# Designing a nanobody against a (2Fe-2S)-binding protein

The target is a (2Fe-2S)-binding protein from the Terrabacteria group.

Target sequence: MATIIAEGKTFEAADGTRLVNAIEDAGIDILHRCGGNARCTTCRVTFNSGEPTSFHPREKAKLESSDNVGNFRLSCHILCEGTMDVNVRQTMAGTGLDDPGSRPSDEIPADD

Starting nanobody, numbered sequentially along the chain: EVQLVESGGGLVQAGGSLRLSCVASGIIIGDDLMAWYRQPPGNERDWVATILGDKTNYADSVKGRFTVSRDNAKNTLYLQMNSLEPEDTATYYCWDGDNDIWGQGTLVTVSS

Modelled complex:
Amino acid sequence: MATIIAEGKTFEAADGTRLVNAIEDAGIDILHRCGGNARCTTCRVTFNSGEPTSFHPREKAKLESSDNVGNFRLSCHILCEGTMDVNVRQTMAGTGLDDPGSRPSDEIPADD
Amino acid sequence: EVQLVESGGGLVQAGGSLRLSCVASGIIIGDDLMAWYRQPPGNERDWVATILGDKTNYADSVKGRFTVSRDNAKNTLYLQMNSLEPEDTATYYCWDGDNDIWGQGTLVTVSS
């Protein structure tokens, strides 16, 4: 089990759960406009602690193409582990959207 | 270099209208999640309007008075502001939510 702290809530998720899905399941209105495919950055989080040292290749490519390496991480391509304390950077409330995008699949999509 | 550049701000009397423009360079905004935010003097940045594809959403304080639109041929986002009120005075910022890119802002001052 991983422990996640986000938006003033503390909750648990199974190890290997996509971080974006764990956050949404906890009732936080995080965006995932592209459906968890790293084609947008709306699932962005920043870490207070527990940031993984590695990047999924698709996440890294999107951060590079948008000039955002080091600015935030894409929660749709981060798997829950240990204790992760994060700030959710974009929500439906913060953008006036009433739909966060298609629910990301339970597993990170296979590589192209 | 990736940039969003706002223009069209200025001084206008209450009841007046302005159209703000946000021209993107170094990226194509296409169907990106785009929004306008504003920061009143001495206050925090507030959400104003969002456009995603053909769908638009507005803060309650501007509904019926402001219209967000985009012209993809010109790679430009617009904010039409009608029936302006002194409380609309702020620096207006354009934002690309898919890439987390902000413009530098354009000042709108509404005098009574």

All the structures and binding outcomes here come from a model, and none has been measured.

## Round 1: Gly97Leu/Asp98Leu

Q: In the binder's CDR3, Gly97 hydrogen-bonds through its backbone to target Arg44. Binder Asp98 forms a salt bridge with target Arg33, touches Cys40 and makes backbone hydrogen bonds with Thr41. What happens if both become leucine?

A: The variant is predicted to bind far more weakly, and the model cannot place it reliably. Leucine cannot pair with arginine's charge, and it may crowd the space that glycine leaves open. The starting design stays.

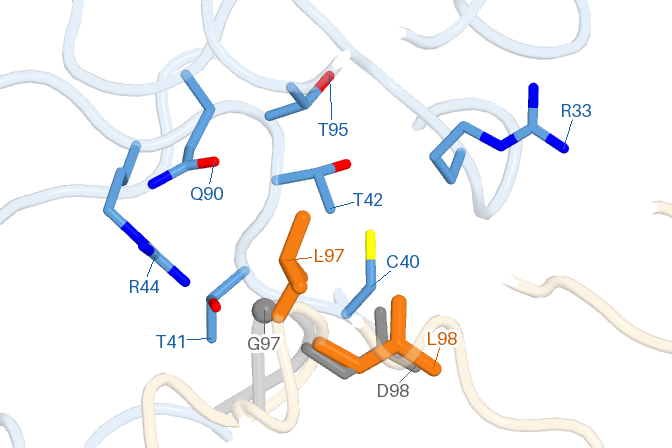
Gly97Leu/Asp98Leu near target Arg33, Cys40, Thr41 and Arg44, with old side chains gray, new ones orange and target residues blue. Only one of the repeated predictions is pictured each time, with dashes for its possible hydrogen bonds; the description keeps to bonds found in a majority of the models.

## Round 2: Asn99Tyr/Asp100Glu

Q: Further along CDR3, binder Asn99 hydrogen-bonds to target Lys62, rests on Ser66 and reaches Asn68 with its backbone. Binder Asp100 lies against target Arg44 and Phe72. How do larger side chains fare?

A: The modelled interaction gets weaker, with no dependable pose. This stretch may have little spare room, though either substitution could be responsible. Neither is kept.

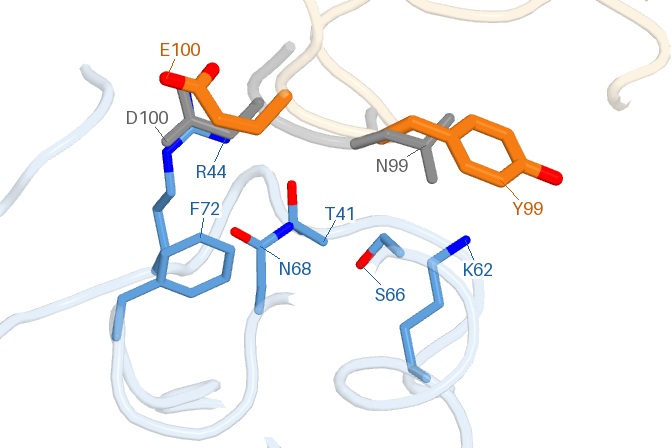
Asn99Tyr/Asp100Glu with target Arg44, Lys62, Ser66, Asn68 and Phe72.

## Round 3: Leu33Phe/Asn99Phe

Q: Binder Leu33, in CDR1, touches target Leu97, while binder Asn99 bonds to target Lys62. What does phenylalanine at both positions do?

A: The calculation strongly disfavors the pair, which is dropped. No trustworthy pose emerges, but the rings add bulk, and Phe99 could not keep asparagine's side-chain hydrogen bond.

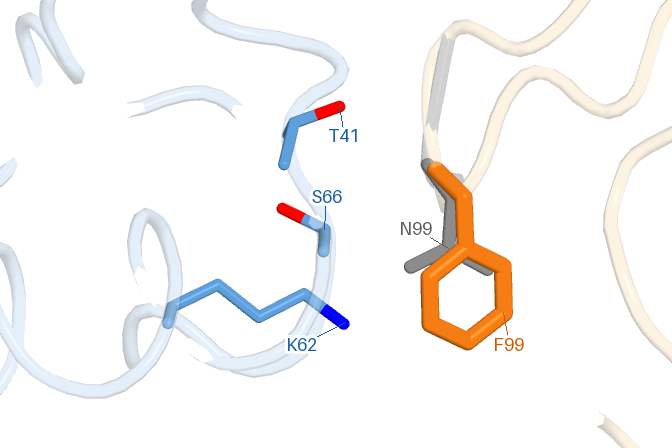
Asn99Phe laid onto the earlier design's pose, with target Thr41, Lys62 and Ser66.

## Round 4: Asn57Asp/Gly97His/Asp100Glu

Q: Binder Asn57, in CDR2, sits on target Gly96. Binder Gly97 and Asp100 both meet target Arg44. What follows from changing all three?

A: By the model, the variant is much less likely to bind, and its placement is uncertain. Crowding at binder position 97 is again plausible, but the other substitutions may contribute. The start remains the best design so far.

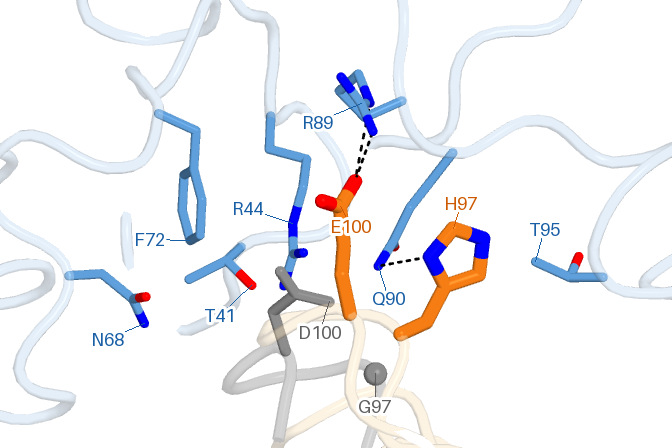
Gly97His and Asp100Glu with target Thr41, Arg44, Phe72 and Gln90.

## Round 5: Leu33Asn/Thr50Gly

Q: Binder Leu33 and Thr50 both touch target Leu97, and Thr50, in CDR2, also hydrogen-bonds to the backbone of target Thr95. What is the effect of asparagine and glycine here?

A: Predicted binding is far weaker, without a reliable pose, so both are discarded. The pair probably strips nonpolar cover from the target's leucine, and glycine has no hydroxyl to offer its backbone.

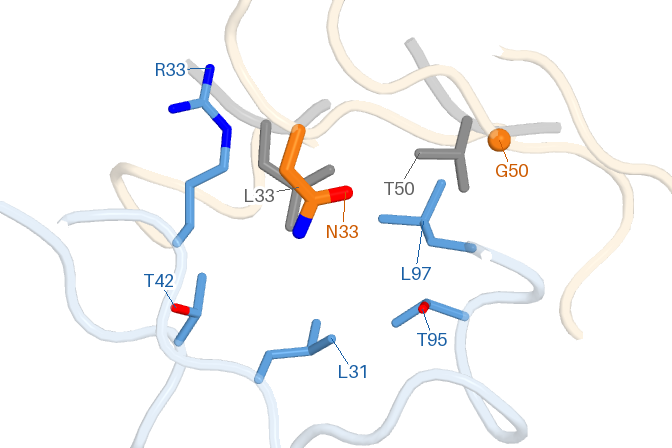
Leu33Asn/Thr50Gly with target Arg33, Thr95 and Leu97.

## Round 6: Asp32Val/Asn99Asp

Q: Binder Asp32, in CDR1, has no lasting contact with the target, and binder Asn99 hydrogen-bonds to target Lys62. What if one acid is removed and another introduced?

A: This variant is predicted to bind more tightly and becomes the best design so far. Asp99 forms a salt bridge with target Lys62 and keeps the Ser66 and Asn68 contacts, while binder Val32 grazes target Arg33. Elsewhere, binder Asn57 gains a hydrogen bond to the backbone of target Gly96, and binder Lys55 loses its salt bridge with target Asp98. Adding a complementary charge without adding bulk plausibly helps, although Val32 may share the credit.

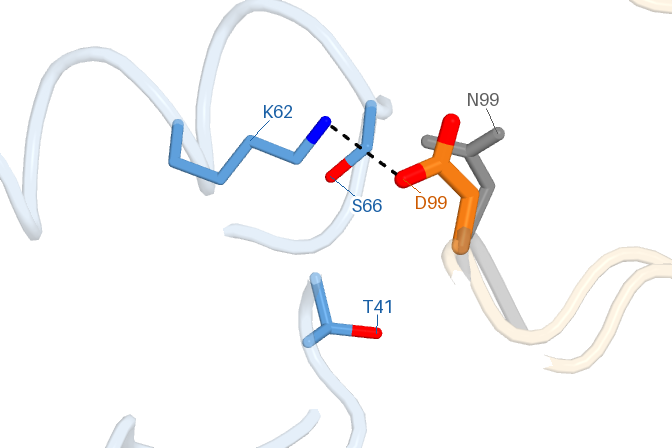
Asn99Asp with target Thr41, Lys62 and Ser66.

## Round 7: Leu52Arg/Asp99Phe

Q: Binder Leu52, in CDR2, leans on target Arg33, and binder Asp99 now pairs with target Lys62. How do arginine and phenylalanine compare?

A: The modelled interaction gets much weaker, and no clear pose is found. Arg52 would bring a positive charge near the target's arginine, and Phe99 gives up the salt bridge. The round 6 design stands.

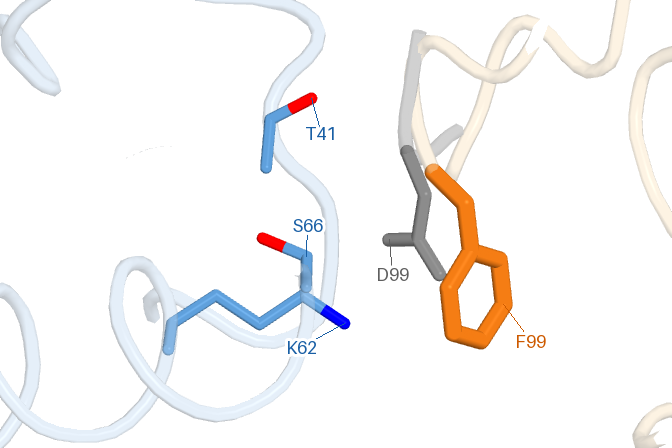
Asp99Phe laid onto the earlier design's pose, with target Thr41, Lys62 and Ser66.

## Round 8: Leu33Tyr/Lys55Gly/Asp99Gly

Q: Binder Leu33 now touches target Arg33 and Leu97, binder Lys55 only brushes target Asp98, and binder Asp99 meets target Lys62 and Ser66. What do a tyrosine and two glycines bring?

A: The trio is heavily disfavored by the calculation and set aside. Without a dependable pose the cause is unclear, but tyrosine may be too large, and the glycines may loosen their loops.

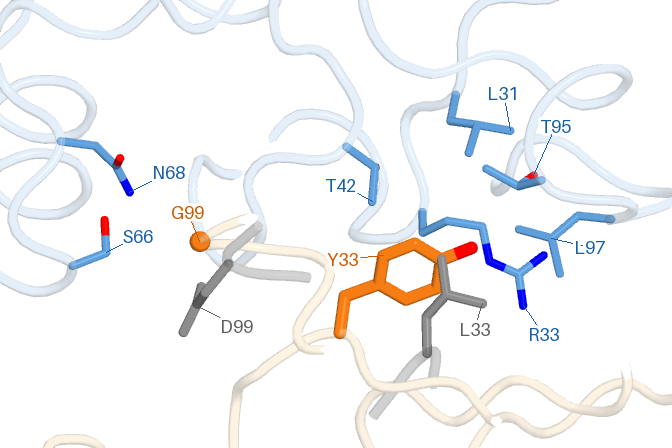
Leu33Tyr and Asp99Gly with target Arg33, Ser66, Asn68 and Leu97.

## Round 9: Gly30Tyr/Asn57His

Q: Binder Gly30, in CDR1, makes no steady target contact. Binder Asn57 rests on target Gly96 and bonds to its backbone. What happens when both acquire rings?

A: The modelled interaction gets stronger, and both substitutions carry forward. His57 keeps the hydrogen bond and extends its packing to target Leu97, while Tyr30 makes no steady contact. A flat, polar ring seems to suit this target loop, though an indirect effect of Tyr30 cannot be excluded.

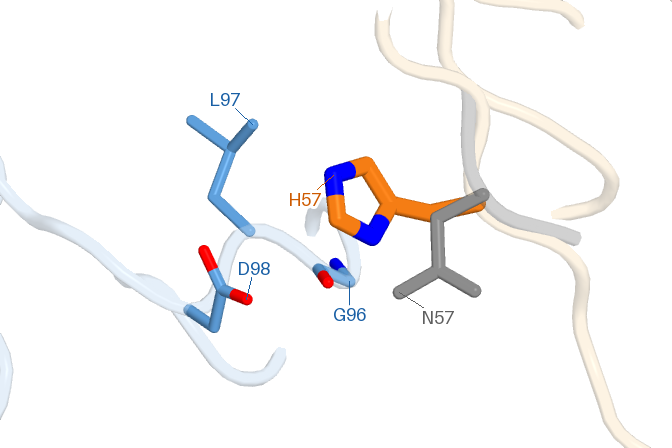
Asn57His with target Gly96, Leu97 and Asp98.

## Round 10: Gly97Met/Asp98Ser

Q: Binder Gly97 still bonds to target Arg44, and binder Asp98 to target Arg33 and Thr41. Can flexible methionine and small, polar serine take their places?

A: The model rates the variant far less likely to bind and cannot settle on a pose. As in round 1, the glycine and the charge go together, so either loss could matter. The round 9 design stays.

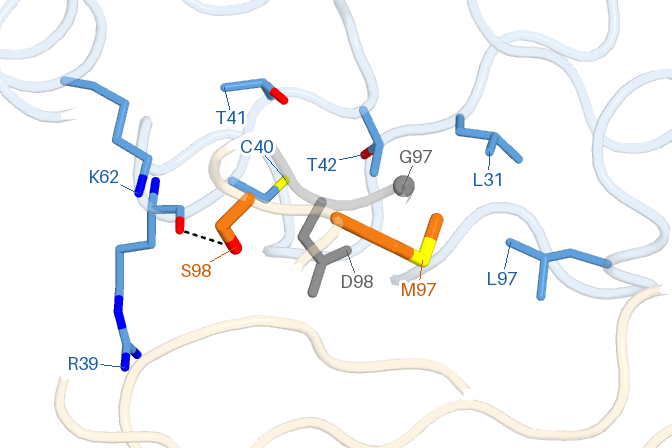
Gly97Met/Asp98Ser with target Cys40, Thr41 and Thr42.

## Round 11: Ile28Thr/Leu52Val/His57Tyr

Q: Binder Ile28, in CDR1, has no steady target contact, binder Leu52 touches target Arg33, and binder His57 covers target Gly96 and Leu97. What comes of two smaller side chains and a larger one?

A: The variant is predicted to bind more tightly and is now the best design so far. Tyr57 gives up the bond to the target's Gly96 backbone, but lies along Gly96, Leu97 and Asp98 and hydrogen-bonds to that aspartate. Binder Val52 only skims target Arg33 and Leu97, and Thr28 has no steady contact. Tyrosine's longer reach is a likely explanation, though it is not tested alone.

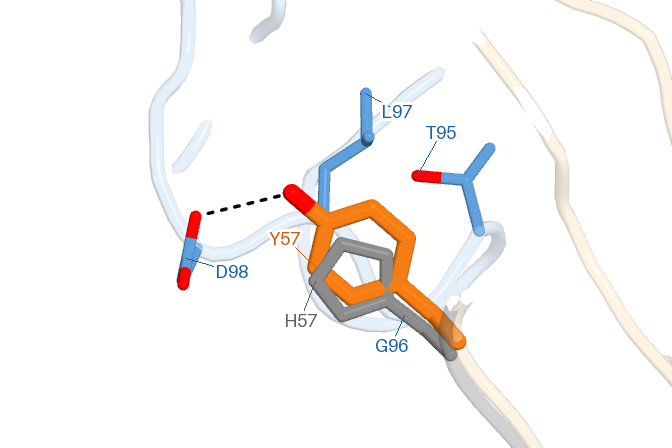
His57Tyr with target Thr95, Gly96, Leu97 and Asp98.

## Round 12: Leu33Lys/Asp98Tyr

Q: Binder Leu33 touches target Arg33 and Leu97, and binder Asp98 pairs with the same arginine. How does the site respond to lysine and tyrosine?

A: Predicted binding becomes far weaker, with no reliable placement, and the pair is dropped. Target Arg33 would lose a negative partner and gain a positive neighbor, probably a poor exchange.

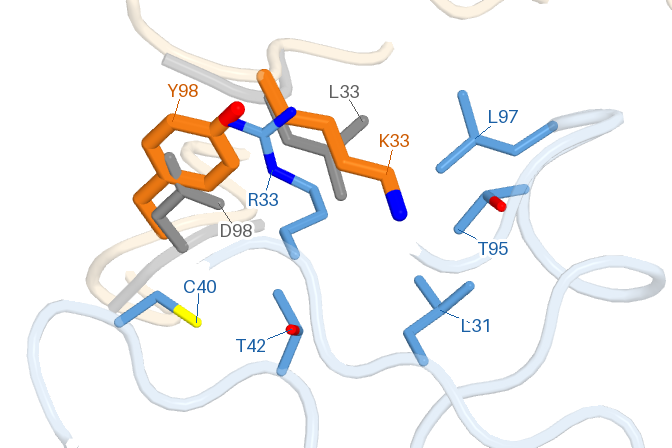
Leu33Lys/Asp98Tyr laid onto the earlier design's pose, with target Arg33, Cys40 and Leu97.

## Round 13: Trp95Asn/Asp99Leu

Q: Binder Trp95, at the start of CDR3, packs against target Gln90 and Thr95. Binder Asp99 holds the salt bridge to target Lys62. What do asparagine and leucine change?

A: The modelled interaction is about as strong as before, so the round 11 design stays. Asn95 has no steady contact, Leu99 keeps only the backbone bond to target Asn68, and binder Asp98 leaves target Cys40. The contacts do not explain why these losses cost so little, but the salt bridge is apparently not always essential.

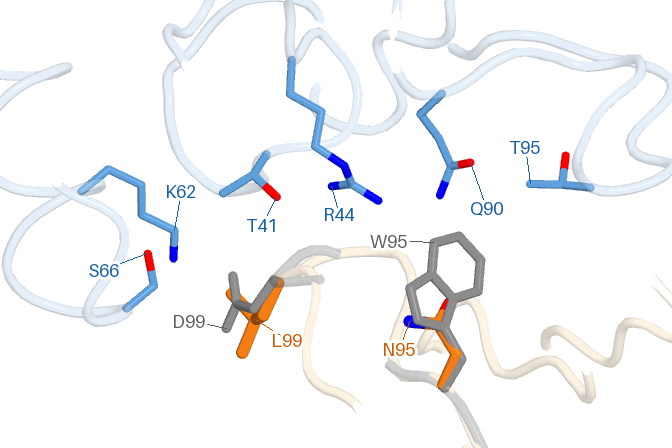
Trp95Asn/Asp99Leu with target Lys62, Ser66, Gln90 and Thr95.

## Round 14: Asp31Tyr/Asp98Ile/Asp100Tyr

Q: Binder Asp31, in CDR1, bonds through its backbone to target Arg33. Binder Asp98 pairs with that arginine, and binder Asp100 lies against target Arg44 and Phe72. What if all three become larger and neutral?

A: The calculation strongly disfavors this and yields no convincing pose. Removing so much negative charge from an arginine-bearing surface is a plausible cause. The aspartates stay.

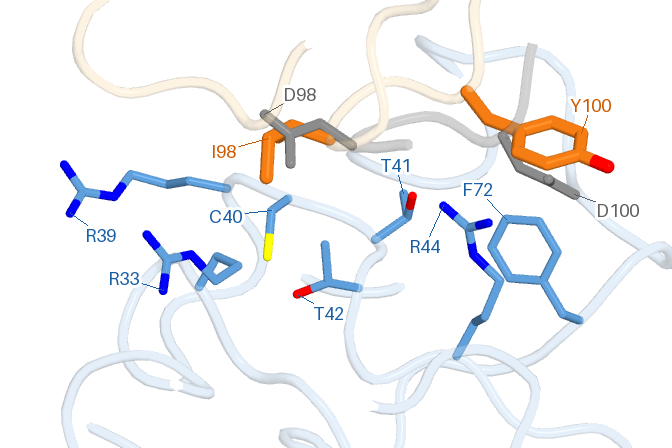
Asp98Ile and Asp100Tyr with target Arg33, Cys40, Arg44 and Phe72.

## Round 15: Asp31Ser/Asp100Gly

Q: What if binder Asp31, at target Arg33, and binder Asp100, at target Arg44 and Phe72, shrink instead?

A: The variant is predicted to bind much more weakly and is not kept. Ser31 preserves the backbone bond, while Gly100 trades aspartate's packing for backbone bonds to target Thr41 and Asn68. Binder Tyr57 stops packing on target Asp98, and binder Asp99 leaves target Ser66. The new bonds seem not to repay the lost packing and charge.

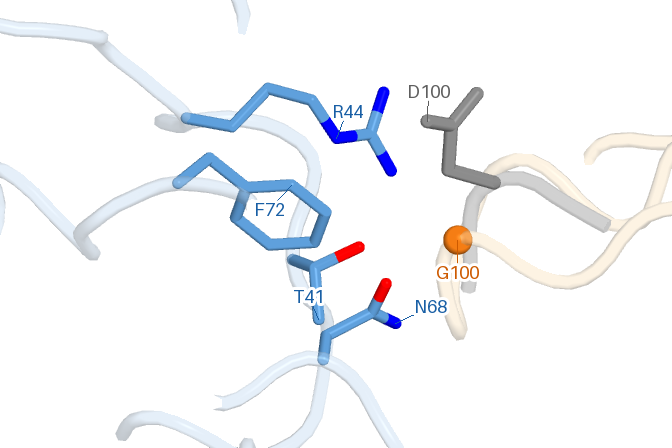
Asp100Gly with target Thr41, Arg44, Asn68 and Phe72.

## Round 16: Val32Pro/Asp99Asn/Asp100Glu

Q: Binder Val32 grazes target Arg33, binder Asp99 pairs with target Lys62, and binder Asp100 touches target Arg44 and Phe72. How does a proline fare alongside two conservative changes?

A: By the model, binding is far less likely, and all three are discarded. Glu100 keeps its packing and gains a salt bridge with target Arg44. Asn99 has just a hydrogen bond to target Lys62 and loses Ser66, while Pro32 still grazes target Arg33. These shifts hardly explain so large a drop; proline may strain CDR1.

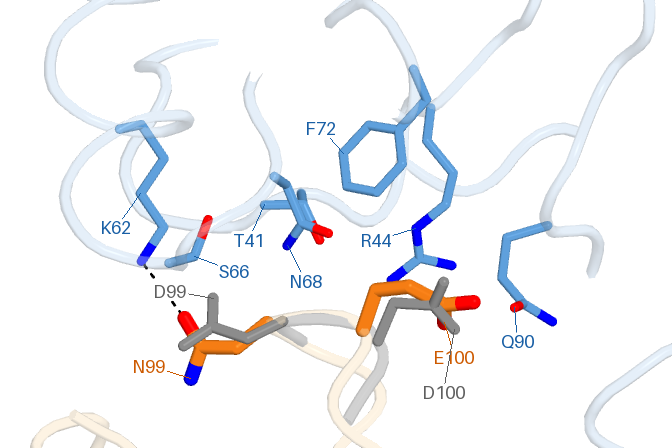
Asp99Asn and Asp100Glu with target Arg44, Lys62, Ser66 and Phe72.

## Round 17: Leu33Phe/Trp95Asn/Asp99Glu

Q: Binder Leu33 touches target Arg33 and Leu97, binder Trp95 touches target Gln90 and Thr95, and binder Asp99 pairs with target Lys62. What results from phenylalanine, asparagine and a longer acid?

A: The modelled interaction gets weaker, so nothing carries forward. Phe33 additionally reaches target Leu31, Thr42 and Thr95. Glu99 keeps the salt bridge but loses target Ser66, and Asn95 has no steady contact. The hydrogen bonds from binder Asp31 to target Arg33 and from binder Tyr37 to target Gly94 disappear, suggesting that the ring may displace its neighbors.

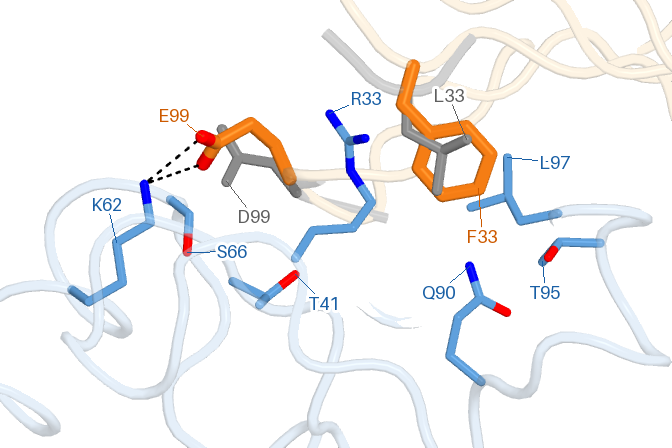
Leu33Phe and Asp99Glu with target Arg33, Lys62, Ser66, Thr95 and Leu97.

## Round 18: Leu33Phe/Asp99Leu

Q: With binder Trp95 left in place, what happens when binder Leu33, at target Arg33 and Leu97, becomes phenylalanine and binder Asp99, at target Lys62, becomes leucine?

A: The pair is predicted to bind far more weakly and is dropped. Phe33 makes the same broad contacts, and Leu99 keeps only its backbone bond to target Asn68. Binder Asp31 again loses target Arg33, and binder Asp98 loses target Cys40. Since Leu99 is tolerated in round 13, suspicion falls on Phe33, although those variants also differ at position 95.

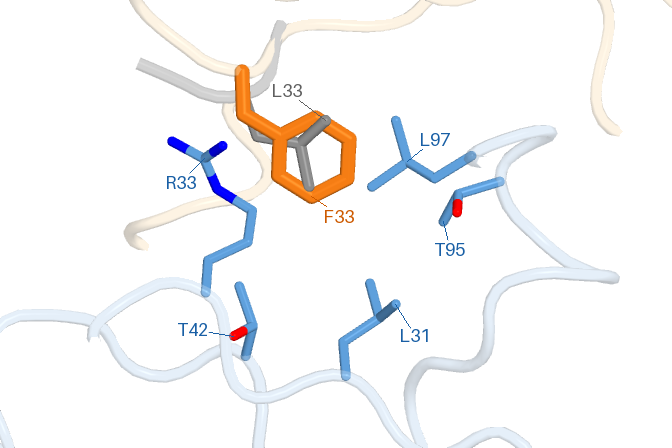
Leu33Phe with target Leu31, Arg33, Thr42, Thr95 and Leu97.

## The final design

The best design overall comes from round 11 and carries Ile28Thr/Gly30Tyr/Asp32Val/Leu52Val/Asn57Tyr/Asn99Asp. It is predicted to bind far more tightly than the start, and the model is confident of its interface.

Final sequence: EVQLVESGGGLVQAGGSLRLSCVASGITIYDVLMAWYRQPPGNERDWVATIVGDKTYYADSVKGRFTVSRDNAKNTLYLQMNSLEPEDTATYYCWDGDDDIWGQGTLVTVSS

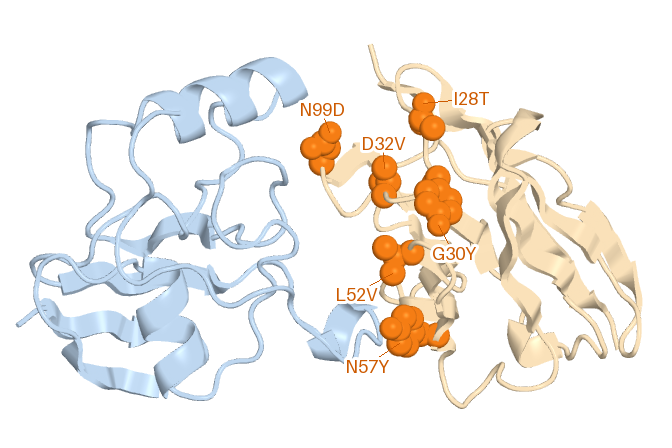
The final complex, with the target pale blue, the binder pale orange and side chains that differ from the start as orange spheres.

## What this target wants from a binder

The predictions favor a compact, acidic CDR3: binder Gly97 with its backbone at target Arg44, Asp98 at target Arg33 and Thr41, Asp99 at target Lys62, and Asp100 against target Arg44 and Phe72. Every variant that replaces Gly97, Asp98 or Asp100 is disfavored, while position 99 shows some tolerance.

Along target residues 94 to 98, the predictions favor a ring that can hydrogen-bond at binder position 57, with tyrosine in the best design, and a medium-sized aliphatic leucine at binder position 33. Binder Tyr37, Trp47 and Thr50 bond to the target's backbone here. Binder Trp95 adds packing but appears more dispensable.

The calculations argue against enlarging binder Gly97, putting aromatic or polar side chains at binder position 33, and bringing positive charge near target Arg33. Because substitutions always come in groups, these preferences are inferences, and extra contacts alone do not ensure tighter predicted binding.